# Editing a minibinder against a bacterial DUF5348 protein

The starting design is a 67-residue minibinder that rests its second helix and the loops on either side against a bacterial DUF5348 domain-containing protein. All structures and binding effects here are model predictions, not experimental findings.

Target sequence: MQPLLQPLRIPAGWLVQYNNGLYEIDPNPELVPEADGWWIFKEDMLTLWHERHNRLLDVGWYPEGNLEEGHYGLVMYEGDFTGELLYEFKTRDRTVLVAEIERLLWEVSCT

Starting binder: DEEYLRRNYNSYLVKVEAMGKFFEFIHLLPKTAGRVTFKIIKAARRYVKEQEGKSPNRVAVEIFQLN

Computed backbone of the complex, before any changes:
């Protein structure tokens, strides 16, 4: 199977620090072959960094490969992964996740 | 299976300072894993959250590969 990347509206100021893939596919076992869950729904999906404001936004799925009980995790830190936790959100709903990602990115860019 | 893990995984001693406390645990990653430091820091935050019942603010992490 070859899912498409989830389109995101990323405003100016954000850099892609890491992109291992946030895909446009829901965590439905009927849609995702068992062999593909571990690489589609993984901890290291997407990391964005806003250099000027020094904000790190990270998206992953937890636990990796667990479609039935896992969730997207969305976090924002000051600086890097050891820095101050500024925001934390979890959801199983890809549409909710995308809306929240875009809201946070926009909020930081307008600050 | 222990032999499978030994052949295919690296073992890390992780030391974490968070919330005024010190934590220590062993974490395994596949030998093929990329972004090892990132994954271990995530694991450290999860470990602290599990132990304390809430997410830590800042963390300080030291990582020692054992094999």
């Amino acid at each position: 199977m070859q899912p498409l990347l989830q389109p995101l509206r990323i405003p100016a100021g954000w850099l892609v620090q890491y992109n291992n893939g946030l895909y446009e596919i829901d965590p439905n076992p009927e849609l995702v072959p068992e062999a593909d869950g571990w690489w589609i729904f993984k901890e290291d999906m997407l990391t964005l960094w806003h250099e000027r404001h020094n904000r790190l936004l990270d998206v992953g799925w937890y636990p990796e490969g667990n479609l039935e009980e896992g969730h997207y995790g969305l976090v924002m830190y000051e600086g890097d992964f050891t820095g101050e936790l500024l925001y934390e959100f979890k959801t199983r709903d890809r549409t909710v996740l995308v809306a929240e990602i875009e809201r946070l990115l926009w909020e930081v860019s307008c600050t | 299976d222990e032999e499978y893990l030994r052949r295919n995984y690296n073992s890390y001693l992780v030391k974490v300072e968070a919330m005024g406390k010190f934590f220590e645990f062993i974490h395994l990653l596949p030998k093929t894993a990329g972004r090892v430091t990132f994954k271990i820091i995530k694991a450290a935050r999860r470990y602290v959250k599990e132990q304390e019942g809430k997410s830590p603010n800042r963390v300080a992490v030291e990582i020692f590969q054992l094999n």

Along helix 2, the binder's Lys39, Lys42 and Arg46 form salt bridges with the target's Asp44, Asp58 and Glu43, respectively. The binder's Phe38, Ile41 and Arg45 meet the target loop around Phe81. Ahead of the helix, Arg35 reaches the target's Tyr18 and Thr47. Beyond it, the binder's loop from Ser55 to Val59 runs along the target's stretch from Thr82 to Glu88.

Each candidate edits the binder and is compared with the best design so far. Its edits are carried forward only if it improves on that design.

## V59A

Problem: Does predicted binding rise after V59A?

Solution: No, it falls sharply. The binder's loop residue Val59 rests against the target's Thr82 and shares a backbone hydrogen bond with it. Alanine only grazes Thr82, and the binder's Asn57 also loses its hydrogen bond to the target's Leu85 backbone. The branched side chain probably holds this loop where its polar groups can pair.

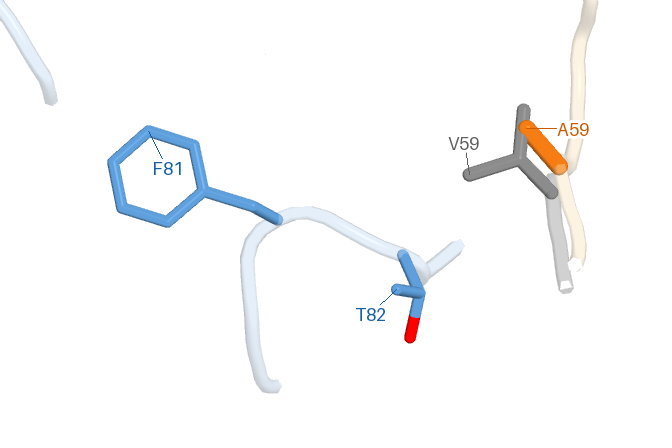
V59A beside the target's Phe81 and Thr82, with the old side chain gray, the new one orange and target residues blue. Here and below, any dashes link polar atoms that lie close in one sampled model; a bond that most other predictions lack is treated as absent in the text.

## F38W/K42Q

Problem: What is the predicted binding consequence of F38W/K42Q?

Solution: Greatly reduced binding. On helix 2, Trp38 keeps phenylalanine's contacts with the target's Asp44 and Phe81 and spreads onto Glu43 and Asp58. Gln42 reaches the target's Tyr77 and Phe81 but gives up lysine's salt bridge to Asp58 and hydrogen bonds to Tyr62 and the Glu43 backbone. Either the lost charge or the bulky ring among acids could be responsible.

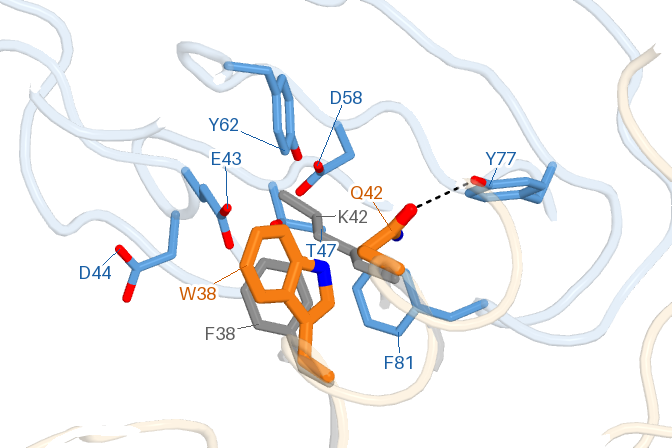
F38W/K42Q among the target's Glu43, Asp44, Asp58, Tyr62, Tyr77 and Phe81.

## R45K

Problem: What does R45K do to the predicted strength of the complex?

Solution: It weakens it greatly. Arg45, on helix 2, lies against the target's Tyr77 and hydrogen-bonds to the backbone of Phe81, Thr82 and Gly83. With lysine, the binder cannot be placed reliably. The charge is unchanged, so arginine's reach and broad fan of hydrogen-bond donors probably matter here.

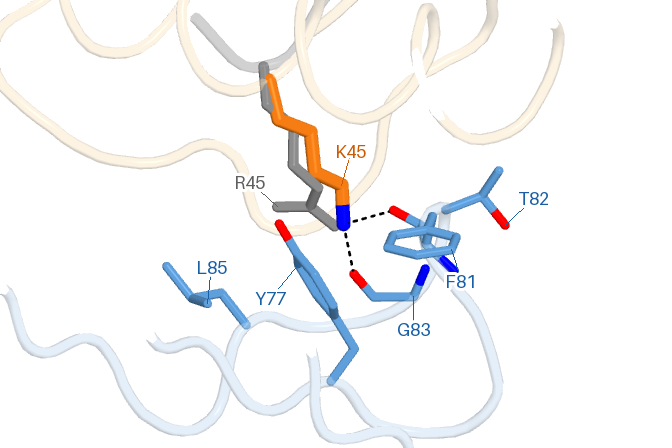
R45K near the target's Tyr77, Phe81, Thr82 and Gly83.

## K42R/N57L

Problem: Is K42R/N57L positive, negative or null for predicted affinity?

Solution: Null, most likely. Arg42 keeps the links to the target's Asp58 and Tyr62, loses the Glu43 backbone bond, and adds a salt bridge to Asp44 and contact with Phe81. The binder's Arg35 also pairs with Asp44. In the loop, Leu57 leaves the target's Glu84 but bonds to Leu85 through its backbone. Both edits seem tolerated, though opposing effects could cancel.

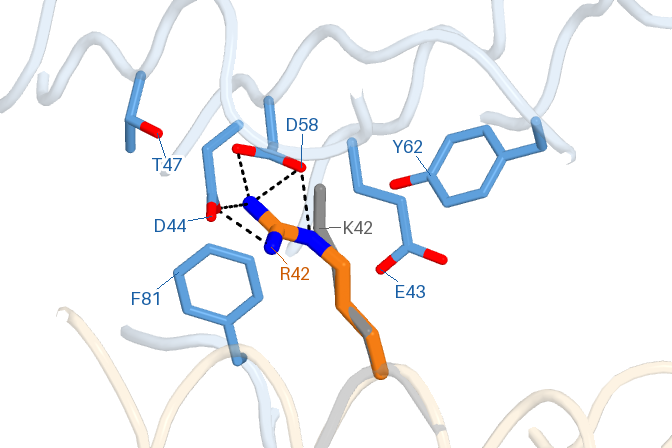
K42R beside the target's Glu43, Asp44, Asp58, Tyr62 and Phe81.

## S55E

Problem: Is binding expected to rise after S55E?

Solution: No, it falls steeply. The binder's Ser55 hydrogen-bonds from its loop to Glu88 on a target strand. Glutamate touches the target's Leu85 and Glu88, but replaces that bond with a negative charge close to another. Repulsion is the likely cost.

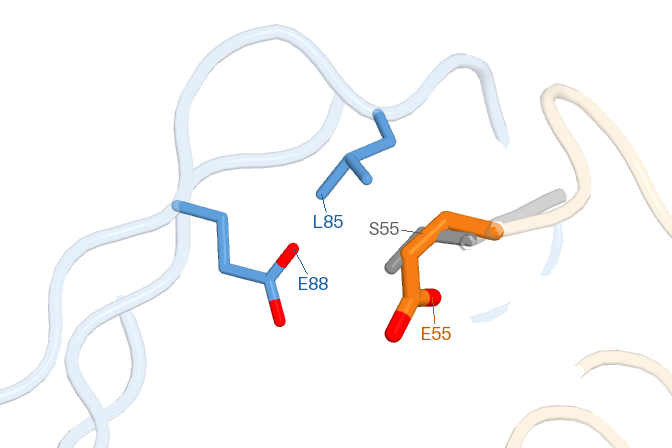
S55E next to the target's Leu85 and Glu88.

## N57A

Problem: How does the N57A variant affect predicted binding to the target?

Solution: Binding is enhanced. Alanine gives up asparagine's contact with the target's Glu84 but holds Leu85 through a backbone-to-backbone hydrogen bond, which needs no particular side chain. The binder's Arg46 also settles against the target's Tyr62, although these contacts do not clearly explain the gain. N57A is carried forward in the best design so far.

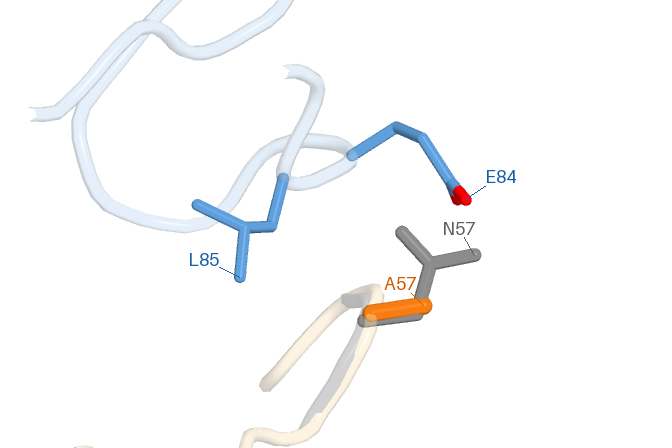
N57A beside the target's Glu84 and Leu85.

## R58Y/V59Q

Problem: What does R58Y/V59Q do to the modelled strength of the complex?

Solution: It weakens it considerably. Tyr58 loses arginine's salt bridges to the target's Glu78 and Glu84 and takes over Val59's hold on Thr82, while Gln59 finds no lasting partner. The binder sits differently, and its Arg35, Ser55 and Ala57 lose their hydrogen bonds to the target's Thr47, Glu88 and Leu85. The loop appears to slip out of register, with neither edit separately to blame.

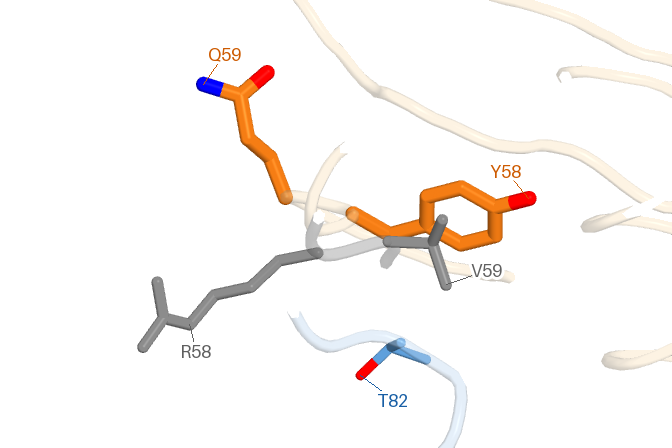
R58Y/V59Q near the target's Thr82, with the old binder laid onto the new pose.

## F38D

Problem: Would you rate F38D as positive, negative or null for predicted affinity?

Solution: Strongly negative, most likely. In the best design so far, Phe38 on helix 2 leans against the target's Phe81. Aspartate replaces that ring with a small charged group, and no trustworthy arrangement of the complex emerges. This version of the binder may depend on the aromatic contact.

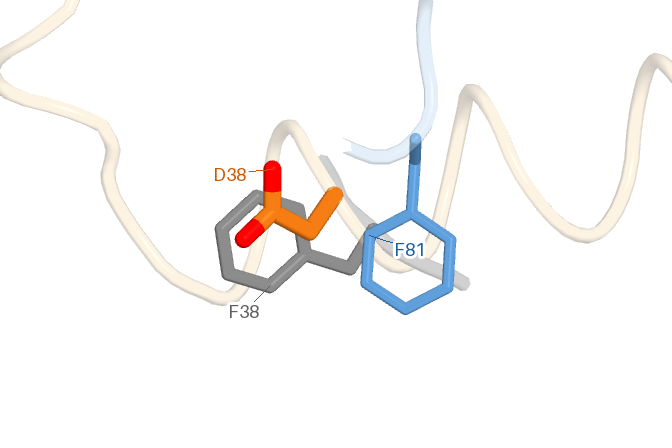
F38D beside the target's Phe81.

## R46N

Problem: Does modelled binding rise after R46N?

Solution: No, it falls. Arg46, on helix 2, pairs with the target's Glu43 and lies against Tyr62, whereas the shorter, neutral asparagine makes no persistent contact. The binder's Lys42 also loses touch with the target's Phe81. New contacts from the binder's Phe38 to Asp44 and Lys49 to Glu88 apparently fail to compensate.

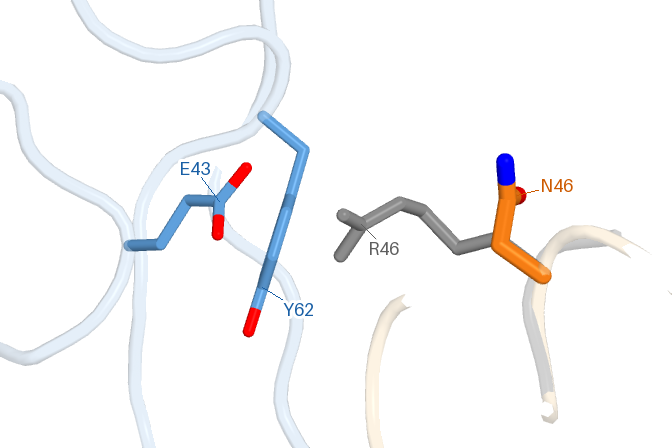
R46N near the target's Glu43 and Tyr62.

## R35Q/R58E

Problem: What consequence is R35Q/R58E predicted to have for binding?

Solution: Much reduced binding. The edits remove Arg35, which touches the target's Tyr18 and hydrogen-bonds to Thr47, and put an acid where Arg58 pairs with the target's Glu78 and Glu84. The model finds no dependable placement. Making both loops less positive probably suits this acidic surface poorly, but their shares cannot be separated.

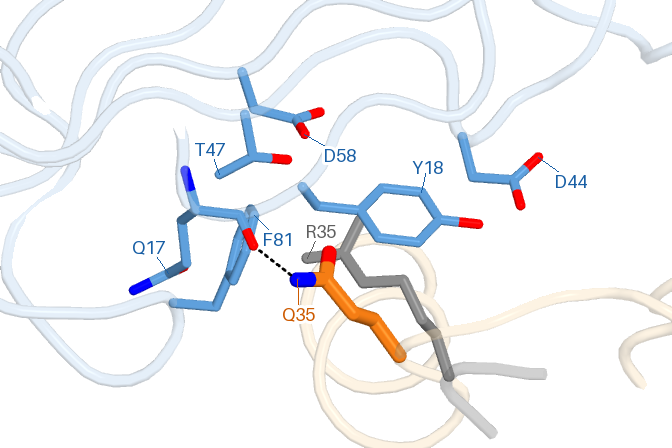
R35Q near the target's Gln17, Tyr18, Asp44 and Thr47.

## R46L/P56M

Problem: How does R46L/P56M change the predicted strength of the complex?

Solution: It weakens it markedly. Leu46 keeps contact with the target's Tyr62 but cannot form arginine's salt bridge to Glu43. Met56, like the loop proline it replaces, only brushes the target's Leu85. The binder's Lys49 gains a salt bridge to Glu88 while Lys39 loses one to Glu64. Lost charge and a looser loop are both plausible causes.

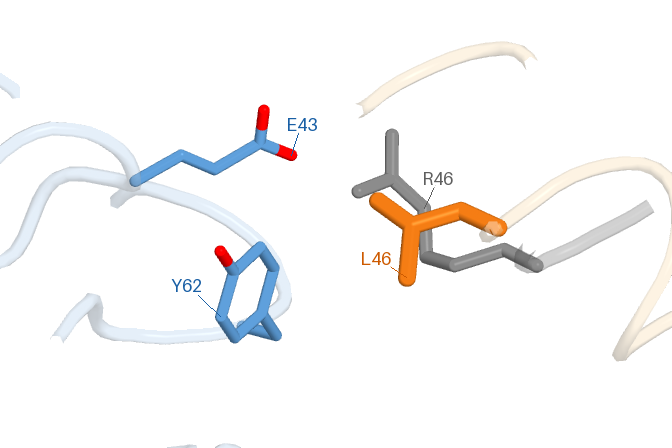
R46L beside the target's Glu43 and Tyr62.

## P56Y

Problem: Is the expected effect of P56Y on affinity positive, negative or null?

Solution: Very negative, most likely. Tyrosine, like proline, scarcely meets the target's Leu85. Elsewhere, the binder's Arg45 loses its bond to the Thr82 backbone and Lys39 its salt bridge to Glu64, while Lys49 gains one to Glu88. Proline restricts the backbone, so its value may lie in shaping the loop.

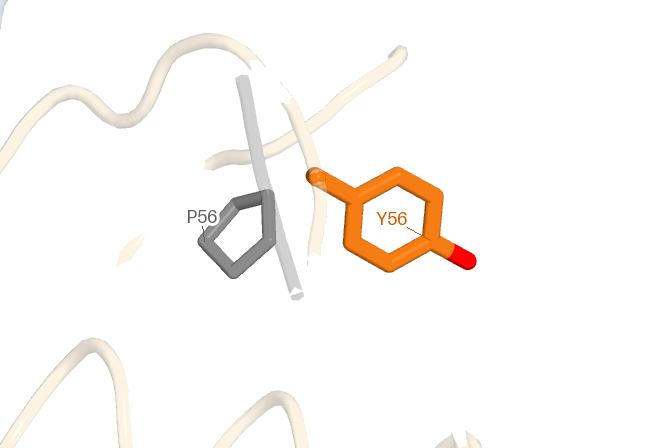
P56Y, with no target residue close enough to be drawn.

## G34P/A57N

Problem: Does computed binding rise after G34P/A57N?

Solution: Yes, it rises. Gly34, in the loop before helix 2, has no stable partner, whereas Pro34 lightly touches the target's Tyr18 and Asp44. The restored Asn57 regains contact with the target's Glu84 and keeps the Leu85 backbone bond. The binder's Lys39 gains a salt bridge to Glu43, and Arg46 leaves Tyr62.

Both edits are carried forward, so the best design so far differs from the start only by G34P. Proline may help by stiffening the loop beside Arg35, though this step does not separate its effect from that of A57N.

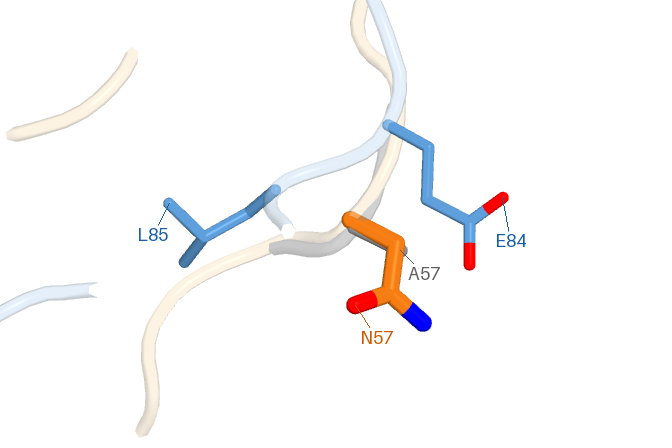
A57N beside the target's Glu84 and Leu85.

## R45S/V59H

Problem: What does the R45S/V59H variant mean for predicted binding?

Solution: Severely reduced binding. Serine is too short to reproduce Arg45's contact with the target's Tyr77 and its bonds to the backbone from Phe81 to Gly83. Histidine replaces the valine that fits against Thr82. The binder's position becomes uncertain, consistent with the losses from R45K and V59A individually.

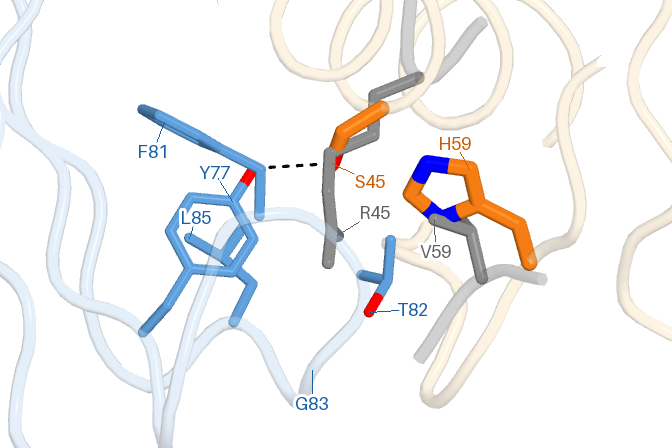
R45S/V59H around the target's Tyr77, Phe81, Thr82 and Gly83.

## R58A

Problem: What is R58A expected to do to the strength of the complex?

Solution: Nothing notable. Alanine loses the salt bridges to the target's Glu78 and Glu84 and only skims Thr82, Gly83 and Glu84, while the binder's Lys42 gains a salt bridge to Asp44. Arg58's pairings seem dispensable, perhaps because water competes for them or the new bridge compensates. The best design so far keeps arginine.

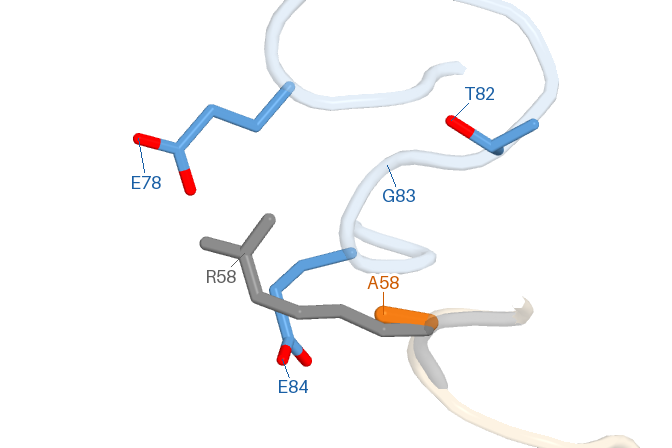
R58A near the target's Glu78, Thr82, Gly83 and Glu84.

## K42E

Problem: Does K42E rate as positive, negative or null for modelled affinity?

Solution: Negative, most likely. Glutamate puts a like charge near the target's Asp58, where lysine forms a salt bridge, and loses the hydrogen bonds to Tyr62 and the Glu43 backbone. It bonds to the target's Tyr77 instead and still touches Phe81, while the binder's Arg46 returns to Tyr62. Together with the glutamine and arginine candidates, this suggests position 42 prefers a positive charge.

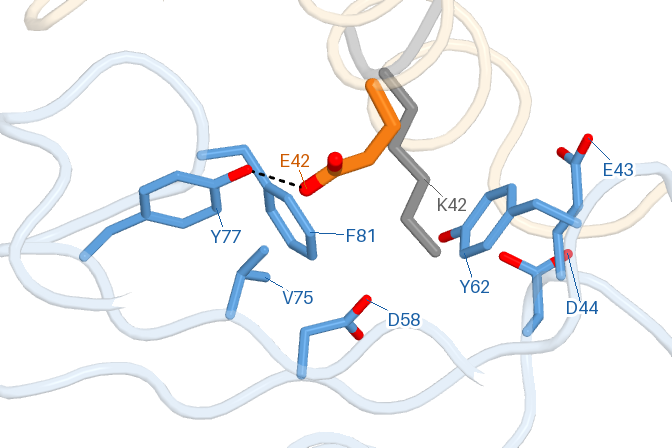
K42E among the target's Glu43, Asp58, Tyr62, Tyr77 and Phe81.

## F38D with Pro34 and Asn57

Problem: Does predicted binding rise after F38D in the binder that now carries Pro34 and Asn57?

Solution: Yes, it rises. Asp38 still lies against the target's Phe81. The binder's Lys42 and Lys49 gain salt bridges to Asp44 and Glu88, and Arg46 gains contact with Tyr62, while Arg35 loses touch with Asp44. The smaller side chain may let helix 2 settle more favorably.

The same edit fares badly with Gly34 and Ala57, so its effect depends on context in a way the contacts do not fully explain. F38D is carried forward.

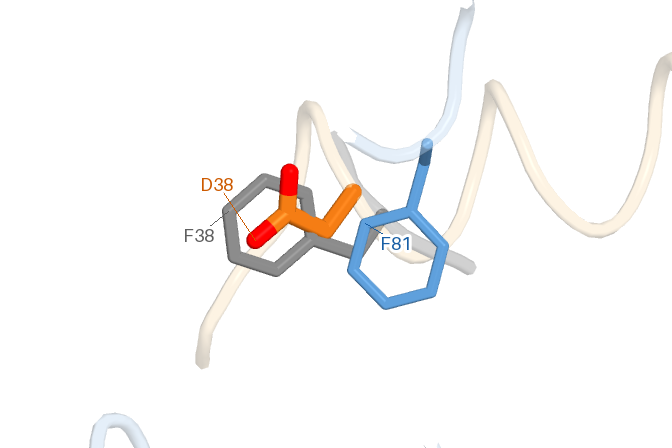
F38D against the target's Phe81.

## R46Y/R58H

Problem: What is the expected binding consequence of R46Y/R58H?

Solution: Reduced binding. Tyr46 gives up the target's Glu43 and Tyr62 and just grazes Pro63. His58 rests against the target's Gly83 and Glu84 without arginine's salt bridges, and the binder's Lys39 loses its Glu43 bridge and its close fit against Asp44. The separate R46N and R58A results make position 46 the likelier cause, but histidine may contribute.

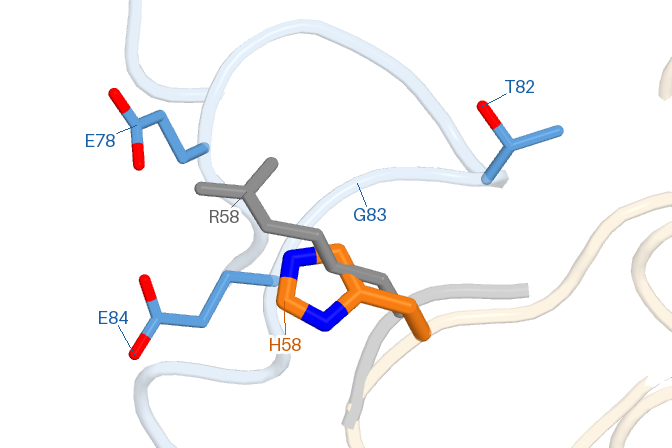
R58H near the target's Glu78, Thr82, Gly83 and Glu84.

## The final design: G34P/F38D

The best design overall carries G34P/F38D, with position 57 back at asparagine. It is predicted to bind far better than the start, and its interface is modelled with confidence.

Final binder: DEEYLRRNYNSYLVKVEAMGKFFEFIHLLPKTAPRVTDKIIKAARRYVKEQEGKSPNRVAVEIFQLN

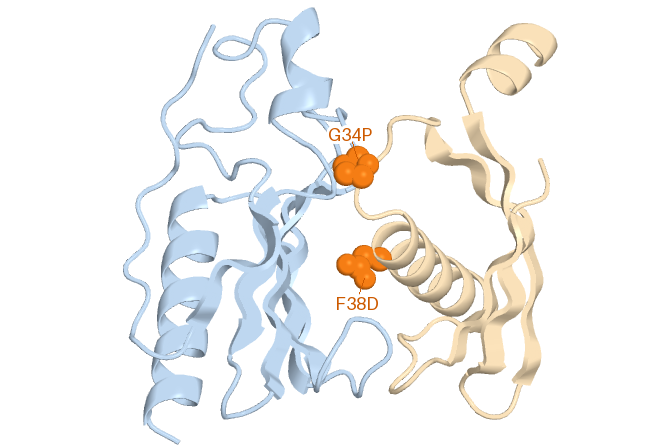
The final complex, with the target pale blue, the binder pale orange and side chains that differ from the start as orange spheres.

## What this target wants

The predictions favor a helix that presents long, positive side chains to the target's acids. The binder's position 45 needs arginine, to bond with the backbone from Phe81 to Gly83. Position 42 suits lysine, or possibly arginine, facing Asp58 and Tyr62, and position 46 suits arginine facing Glu43. The binder's Arg35, Lys39, Ile41 and Lys49 add support, though none is tested alone.

In the loop after the helix, the predictions favor valine at 59 against the target's Thr82, proline at 56, and serine at 55 facing Glu88. Positions 57 and 58 are more forgiving, each accepting alanine. Proline is favored at 34, and aspartate at 38 helps in the binder with Pro34 and Asn57 but not in the one with Gly34 and Ala57.

The changes to avoid, according to the predictions, are acids at 42 or 55, loss of arginine at 45 or 46, and replacement of Pro56 or Val59.